Mutations in an antibody Fv against a dinitrogenase iron-molybdenum cofactor biosynthesis domain-containing protein

The target was a dinitrogenase iron-molybdenum cofactor biosynthesis domain-containing protein from Desulfurobacteriaceae.

Target sequence: MIIAIPTDIPGEKLLTTFGTSPAFLKINTETGEKEIIRNIYACGGCSSGCTEGKNTADLLYENGVEGLLTKEIAESPFIKLLMKKITVYRIPPEVNTIEEAVELFIKGKIKISYSHF

Starting Fv, numbered sequentially along each chain: VH: EVQLVQSGAEVKKPGASVKVSCKASGYGFNYLPIHWVRQAPGQGLEWIGGIIPILGETKYRQKFQGRVTMTADTSTSTVYMELSSLRSEDTAVYYCARNGLSYHPVESFNGFHVWGQGTLVTVSS VL: DVQVTQSPSSLSASVGDRVTITCRSSQSIYYKNGQIYLSWYLHKPGKAPQLLIYETSNRASGVPDRFSGSGSGTDFTLTISSLQPEDFATYYCMQSSNGRSTFGQGTKVEIK

Modelled complex:
């Protein structure tokens, strides 16, 4: 499964929110491959992408992301991810590292932020 | 507060179709599945299917596949369930239901916390 | 479809009794996130069903603490620690962990 996690530019810190994150760590959970995706749509980063064009949900979709692990997300970006078939997994508030979040995900211990069928 | 309000009772003949509405108020209509459950006289609860309104994505119990169609109108926050080729055994109370929301915005839990009042559909000659 | 079977089909009990109802699925039920979506409902004639327990063991808002749920894999239990007169009803389990929901056949609890 291809997942994304909000992170700082180096990909070292787990960040709290989706839309303002400067980057995402893209992880293939089957192969272990990792890639940093710069978030060119973070507020103040790309005026055309933030207002009338592509958004952060489009960024994840274009990079083949199937799941987003995040601590927080607002309703509007949540709906945009839903429309692109990207599942949102809520990282528990006590989890503070990317490694811990990924471990919980692989073990199937992370809640979905909305109900699926 | 989330509420589900259903259309009124219906009397139909065998072979007809019925379309029951479920109007939602409150948060979460666009992205939380609306489910349909029925209870025939003297029978248990039976899940029919559900729809995710903004996607139009549906899942149906296999025995209803081909006879049931669920649709949503997001502009009116209303879901519809249409059952065709009605038979006397389709006489039941039909409920719409939805999962509850947890404390966090947009976080839900899996369990039908919100129910419509029910719609009696009677199929008789 | 995943089948869920309740036991017993009916029971009679007195006020104050401990009541246990069992739900068994035809296969292990896990959603893709590893959660077990097994819920319990109370249903009285002429009323909509009422959620008691969600996600195996979580009590829904406003449900008295005499109701509890437990289980894993294929075997799940609803317990009423001290039966009250208002608990006369039919109880249903429901699984949702495979994308389609399935109710058990129901357990009618009659008060002596």
């Amino acid at each position: 499964m291809i997942i994304a996690i909000p992170t700082d530019i180096p990909g070292e810190k787990l960040l709290t929110t989706f839309g303002t994150s400067p980057a995402f760590l893209k992880i293939n959970t089957e192969t272990g491959e990792k890639e940093i995706i710069r978030n060119i749509y973070a507020c103040g980063g790309c005026s055309s992408g933030c207002t009338e064009g592509k958004n952060t949900a489009d960024l994840l979709y274009e990079n083949g992301v199937e799941g987003l692990l995040t601590k927080e997300i607002a309703e509007s970006p949540f709906i945009k991810l839903l429309m692109k078939k990207i599942t949102v997994y809520r990282i528990p508030p006590e989890v503070n590292t990317i490694e811990e979040a990924v471990e919980l995900f692989i073990k199937g211990k992370i809640k979905i932020s909305y109900s699926h069928f | 507060e989330v509420q589900l309000v259903q259309s009124g009772a219906e009397v139909k003949k065998p072979g007809a179709s019925v379309k029951v509405s479920c109007k939602a108020s409150g948060y979460g209509f666009n992205y939380l599945p609306i489910h349909w459950v029925r209870q025939a006289p003297g029978q248990g609860l039976e899940w029919i299917g559900g729809i995710i309104p903004i996607l139009g994505e549906t899942k149906y119990r296999q025995k209803f596949q081909g006879r049931v169609t669920m649709t949503a109108d997001t502009s009116t926050s209303t879901v519809y369930m249409e059952l065709s080729s009605l038979r006397s055994e389709d006489t039941a109370v039909y409920y719409c239901a939805r999962n509850g929301l947890s404390y966090h915005p947009v976080e839900s839990f899996n369990g039908f916390h919100v129910w419509g009042q029910g719609t009696l559909v009677t199929v008789s000659s | 479809d995943v089948q869920v079977t309740q036991s017993p089909s009916s029971l009679s009990a007195s006020v104050g009794d401990r009541v246990t109802i069992t739900c068994r699925s035809s296969q292990s039920i896990y959603y893709k996130n590893g959660q077990i979506y097994l819920s319990w409902y109370l249903h009285k004639p002429g009323k909509a069903p009422q959620l008691l327990i969600y996600e195996t063991s979580n009590r829904a808002s406003g449900v008295p603490d005499r109701f509890s749920g437990s289980g894993s894999g294929t075997d799940f239990t609803l317990t009423i620690s001290s039966l009250q007169p208002e608990d006369f009803a039919t109880y249903y389990c429901m699984q949702s962990s495979n994308g389609r929901s399935t109710f058990g056949q129901g357990t009618k609890v009659e008060i002596k």

All structures and binding effects described here were computed rather than measured.

(1) The first mutant combined heavy-chain His104 to Asn with light-chain Gln35 to Asn, Ile36 to Asn and Leu38 to Phe. His104 had hydrogen-bonded to target Arg90, Gln35 had grazed target Gly108, Lys109 and Lys111, and the others had no stable contact. The modelled interface improved greatly, and the mutant became the current lead. Of the new residues, only Asn35 brushed the target, at Ile112. Light-chain Asn33 gained packing against target Tyr89, while light-chain Tyr31 lost a hydrogen bond to target Phe117. These contacts did not explain so large a gain.

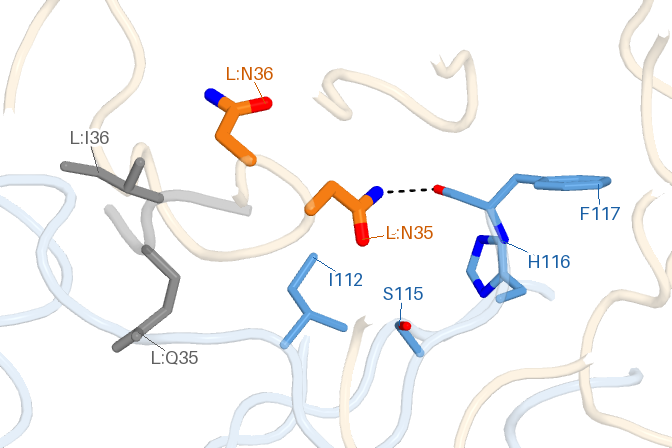
Light-chain Gln35 to Asn and Ile36 to Asn (old side chains gray, new orange) near target Ile112, Ser115, His116 and Phe117 (blue), with the old binder overlaid on the new pose. The close-ups each come from a single predicted structure, whose polar contacts are dashed; a bond that most other predictions lack is treated as absent in the text.

(2) Heavy-chain Asn99 to Ile and Ser108 to Gln were combined with light-chain Thr56 to Ile. Only Ser108 had reached the target, lightly, at Ser113 to Ser115. Predicted binding was sharply reduced, and the current lead was kept. Gln108 packed against target Ser113 and Tyr114 and hydrogen-bonded to Lys111 and Tyr114, while neither isoleucine made a lasting contact. The added contacts left the loss unexplained.

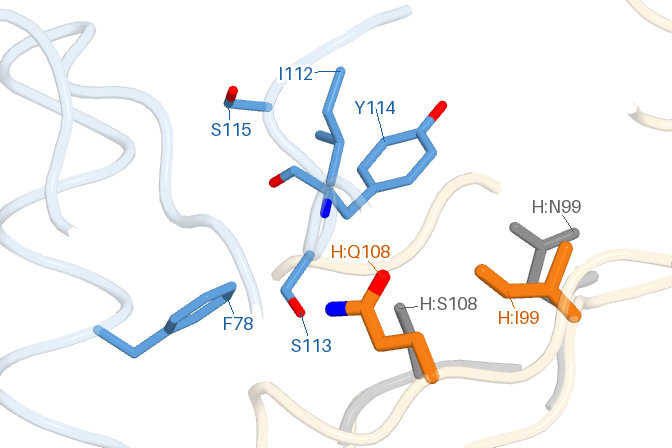
Heavy-chain Ser108 to Gln and Asn99 to Ile, with target Phe78 and Ile112 to Ser115.

(3) Heavy-chain Ser108 to Gln was tried again, now with heavy-chain Ser102 to Gly and light-chain Asn33 to Phe. Ser102 had no stable contact, whereas Asn33 had packed against target Tyr89, Phe105 and Gly108 and hydrogen-bonded to the nearby backbone. Predicted affinity increased, and all three mutations were carried forward. Gln108 repeated its contacts, and Gly102 made none. Phe33 gave up the side-chain hydrogen bonds but extended the packing to target Ile110 and Ile112. An aromatic ring plausibly suited this hydrophobic patch, although its contribution was not isolated.

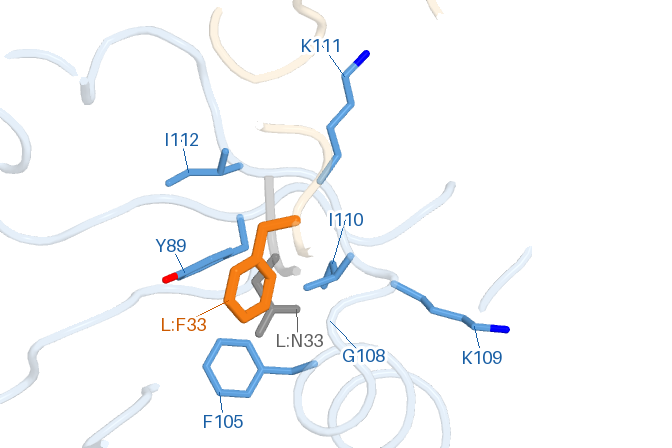
Light-chain Asn33 to Phe, with target Tyr89, Phe105 and Gly108 to Ile112.

(4) The light chain received Tyr30 to Pro, Phe33 to Tyr and Glu55 to Ile. Tyr30 had grazed target Lys107, Phe33 had occupied the hydrophobic patch, and Glu55 had formed a salt bridge with target Lys111. The set was predicted to be very harmful and was dropped. No reliable pose emerged. Loss of the charge pair, a hydroxyl in the patch or a proline-constrained loop could each have contributed.

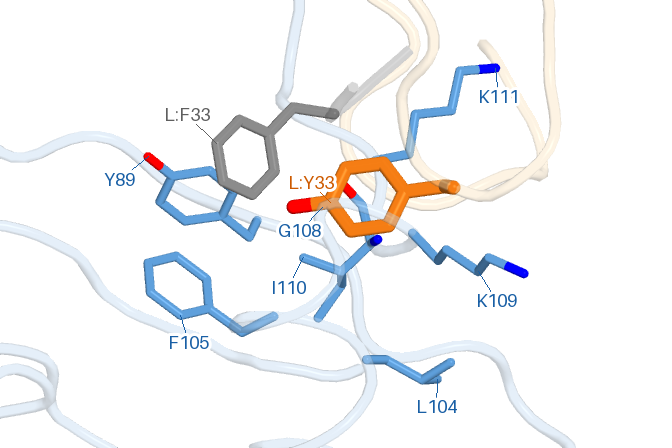
Light-chain Phe33 to Tyr, overlaid on the earlier design's pose, with target Tyr89, Phe105, Gly108 and Ile110.

(5) Heavy-chain Leu55 to Pro altered a CDR-H2 residue that had rested against target Leu82 and Met83. Predicted affinity decreased steeply, so leucine stayed. The mutant could not be placed on the target with confidence. Proline probably covered these hydrophobic helix residues less well and may have distorted the loop.

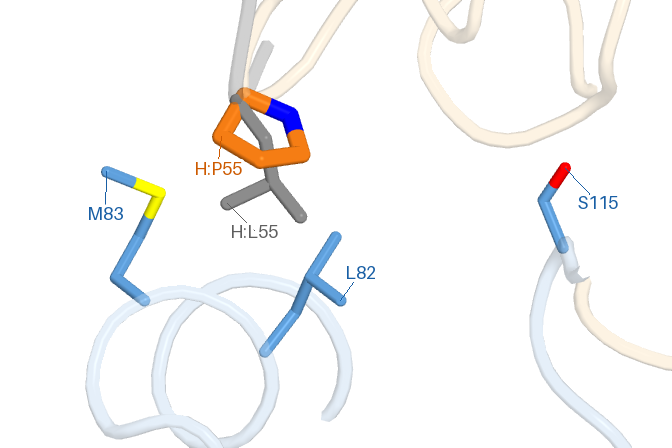
Heavy-chain Leu55 to Pro, with target Leu82, Met83 and Ser115.

(6) Heavy-chain Asn99 to Ile was tested alone, at a CDR-H3 position with no persistent contact in the current lead. The mutation was predicted to boost binding and was retained. Ile99 packed against target Tyr114, and heavy-chain Glu57 gained a hydrogen bond to the backbone of target Phe117. A nonpolar side chain likely suited the tyrosine ring. The loss in mutant 2 may therefore have come from light-chain Thr56 to Ile or from the different combination of residues.

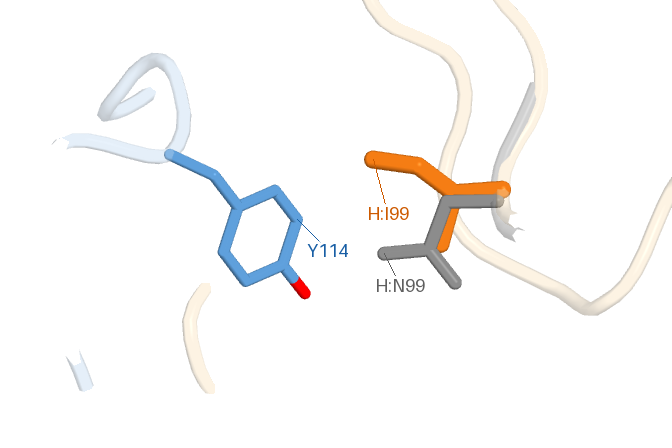
Heavy-chain Asn99 to Ile, with target Tyr114.

(7) Heavy-chain Gln108 to Thr shortened a side chain that had packed against target Ser113 and Tyr114 and hydrogen-bonded to the latter's backbone. The modelled interface deteriorated, and glutamine was kept. Thr108 preserved only a main-chain hydrogen bond to target Lys111, and CDR-H2 lost contacts with target Met83, His116 and Phe117. Threonine, like the original serine, appeared too short to engage this target loop fully.

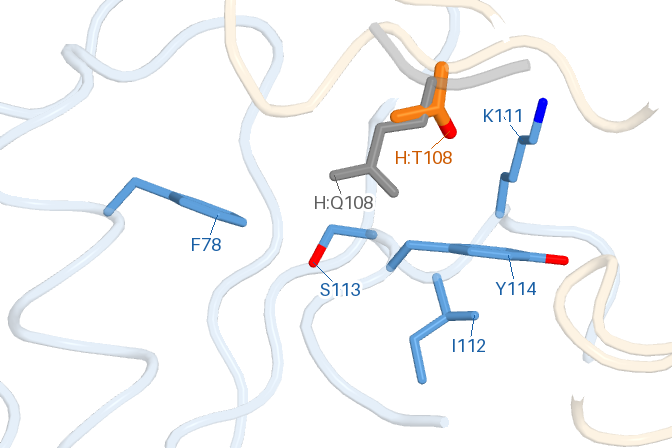
Heavy-chain Gln108 to Thr, with target Phe78 and Lys111 to Tyr114.

(8) Heavy-chain Tyr31 to Arg replaced a CDR-H1 residue that had hydrogen-bonded to target Glu75 and lain against Glu75, Phe78 and Ile79. This was predicted to diminish binding greatly, and the current lead stood. Arg31 kept those packing partners and formed a salt bridge with Glu75, but heavy-chain Asn104 lost its hydrogen bond to the backbone of target Ile73. An exposed charge pair may have been a poor substitute for a rigid ring on this partly hydrophobic helix.

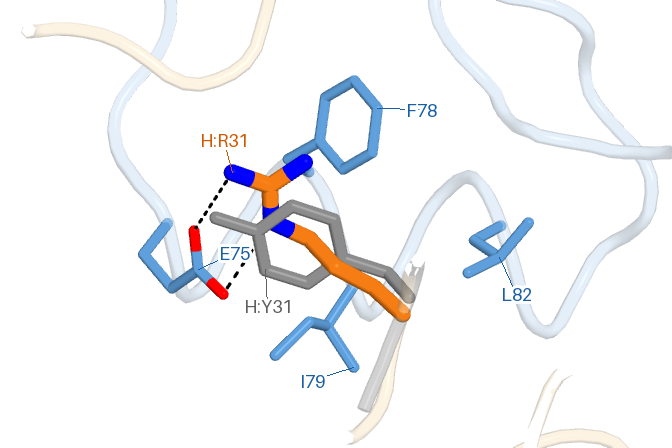
Heavy-chain Tyr31 to Arg, with target Glu75, Phe78, Ile79 and Leu82.

(9) Heavy-chain Tyr31 to Phe and Gly50 to Asn accompanied light-chain Lys32 to Ser and Tyr37 to Val. Tyr31 had held the helix, Lys32 had packed against target Gly108, and Gly50 and Tyr37 had skimmed target Phe117 and Tyr114, respectively. Predicted binding was much reduced, and none was adopted. Phe31 kept its packing without the hydrogen bond to target Glu75, the other three made little or no contact, and several heavy-chain contacts with target Phe117 disappeared. The missing hydroxyl or crowding by Asn50 might have been responsible, but the effects could not be separated.

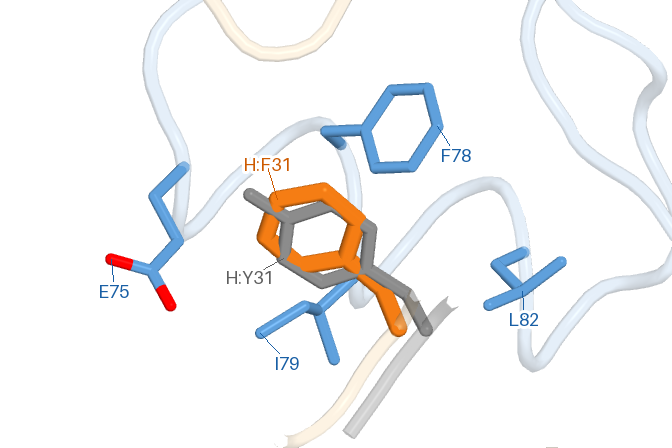
Heavy-chain Tyr31 to Phe, with target Glu75, Phe78, Ile79 and Leu82.

(10) Heavy-chain Pro105 to Leu changed a CDR-H3 residue seated against target Ile73, Glu75 and Phe78. The modelled interface deteriorated markedly, so proline remained. Leu105 reached only Glu75. Other heavy-chain contacts with target Tyr114, His116 and Phe117 were lost, although one with Ser115 appeared. Proline probably both fitted the surface and held the loop in shape.

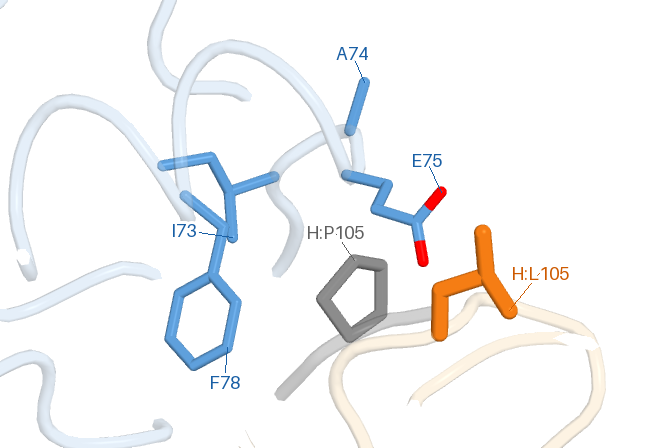
Heavy-chain Pro105 to Leu, with target Ile73, Ala74, Glu75 and Phe78.

(11) Heavy-chain Val106 to Asp introduced a charge where valine had packed against target Phe78 and Arg90, its backbone hydrogen-bonded to target Ser113. A large decrease in predicted affinity followed, and the mutation was discarded. No dependable pose was obtained. Burying a carboxylate beside Phe78 likely cost more than any attraction to Arg90 could repay.

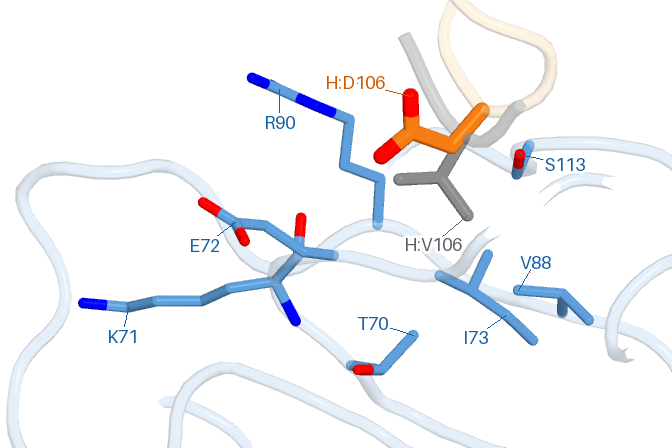
Heavy-chain Val106 to Asp, with target Ile73, Val88, Arg90 and Ser113.

(12) Heavy-chain Asn30 to Ser affected a CDR-H1 residue without a stable target contact. It was predicted to be helpful, and this mutant became the current lead. Ser30 just reached target Ile79, and light-chain Tyr37 gained packing against target Tyr114. The smaller residue may have let the Fv settle more closely, though its own contact explained little.

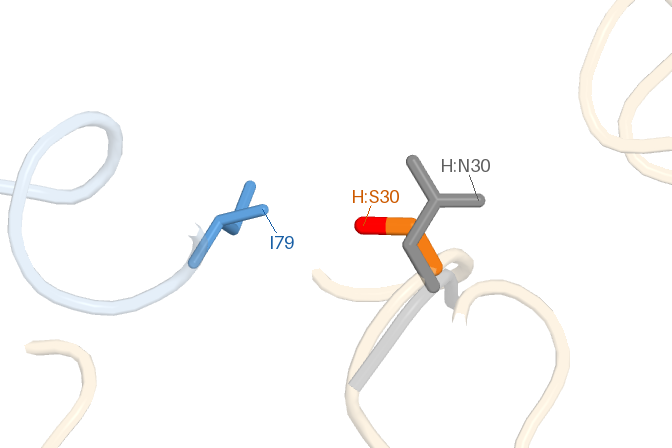
Heavy-chain Asn30 to Ser, with target Ile79.

(13) Heavy-chain Gly50 to Ala was joined by light-chain Phe33 to Leu, Asn35 to Tyr and Gly99 to Lys. Both glycines had grazed target Phe117, and Phe33 had packed against target Tyr89 and Ile112. Asn35 had contacted target Lys111, Ile112 and Tyr114, hydrogen-bonding to the Ile112 backbone. Together the mutations were predicted to diminish binding severely and were not kept. The pose shifted: Leu33 only brushed Ile112, Tyr35 retained only Tyr114, Ala50 still grazed Phe117, and Lys99 had no lasting contact. A looser CDR-L1 grip was one plausible cause.

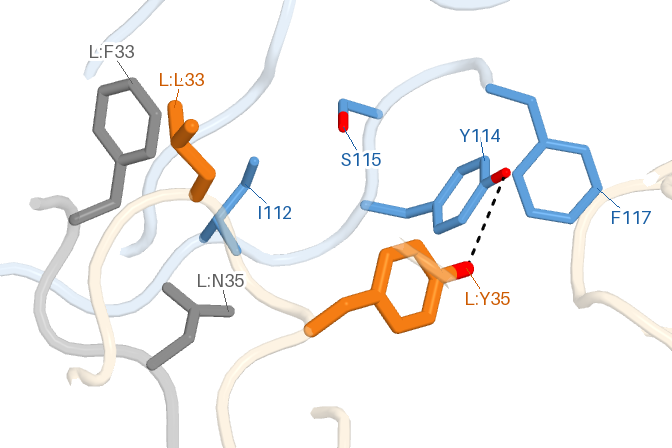
Light-chain Phe33 to Leu and Asn35 to Tyr near target Ile112, Tyr114, Ser115 and Phe117, with the old binder overlaid on the new pose.

(14) Heavy-chain Ile51 to Met and Asn110 to Trp were combined with light-chain Phe33 to Glu and Glu55 to Tyr. Ile51 had skimmed target Phe117, Asn110 had packed against target Tyr114, Phe33 had covered the hydrophobic patch, and Glu55 had bonded to target Lys111 and Tyr114. Predicted binding was greatly reduced, leaving the current lead in place. Met51 and Trp110 kept their predecessors' contacts, but Glu33 lost the packing, Tyr55 lost the Lys111 salt bridge, and heavy-chain Gln108 lost a hydrogen bond to target Ser113. The light-chain losses offered a likely, though unisolated, explanation.

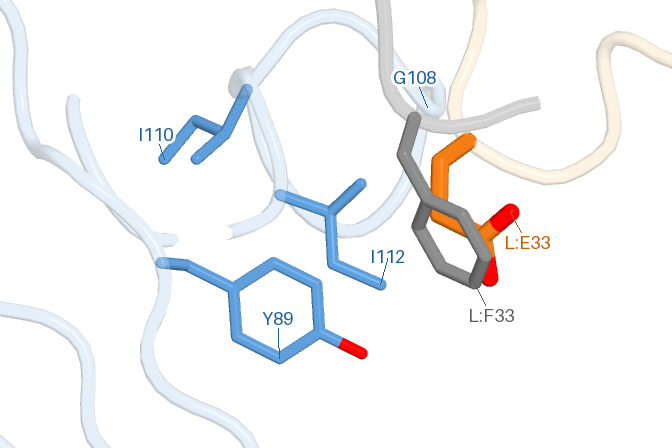
Light-chain Phe33 to Glu, with target Tyr89, Gly108, Ile110 and Ile112.

Mutant 12 was the best design overall, with a confidently modelled interface and greatly improved predicted binding over the start. It had acquired heavy-chain Ser30, Ile99, Gly102, Asn104 and Gln108, and light-chain Phe33, Asn35, Asn36 and Phe38.

Final sequence: VH: EVQLVQSGAEVKKPGASVKVSCKASGYGFSYLPIHWVRQAPGQGLEWIGGIIPILGETKYRQKFQGRVTMTADTSTSTVYMELSSLRSEDTAVYYCARIGLGYNPVEQFNGFHVWGQGTLVTVSS VL: DVQVTQSPSSLSASVGDRVTITCRSSQSIYYKFGNNYFSWYLHKPGKAPQLLIYETSNRASGVPDRFSGSGSGTDFTLTISSLQPEDFATYYCMQSSNGRSTFGQGTKVEIK

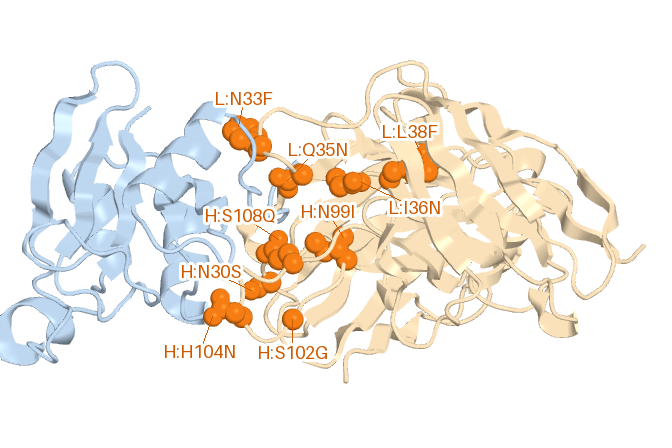
The final complex, with the target pale blue, the binder pale orange and side chains that differ from the start as orange spheres.

The predictions favored a binder that covered both the target helix from Glu75 to Met83 and the target loop from Gly108 to Phe117. On the helix, they favored heavy-chain Tyr31, offering a ring and a hydroxyl, with nonpolar Leu55, Pro105 and Val106 and a small serine at position 30. On the loop, they favored hydrophobic heavy-chain Ile99 against target Tyr114 and the long amide of heavy-chain Gln108 reaching its backbone. Support for light-chain Phe33 on the hydrophobic patch, Asn35 against the target backbone and an acidic Glu55 opposite target Lys111 came only from combined mutations. The changes to avoid were charge at heavy-chain 31 or 106, proline at heavy-chain 55, loss of heavy-chain Pro105 and a shorter side chain at heavy-chain 108.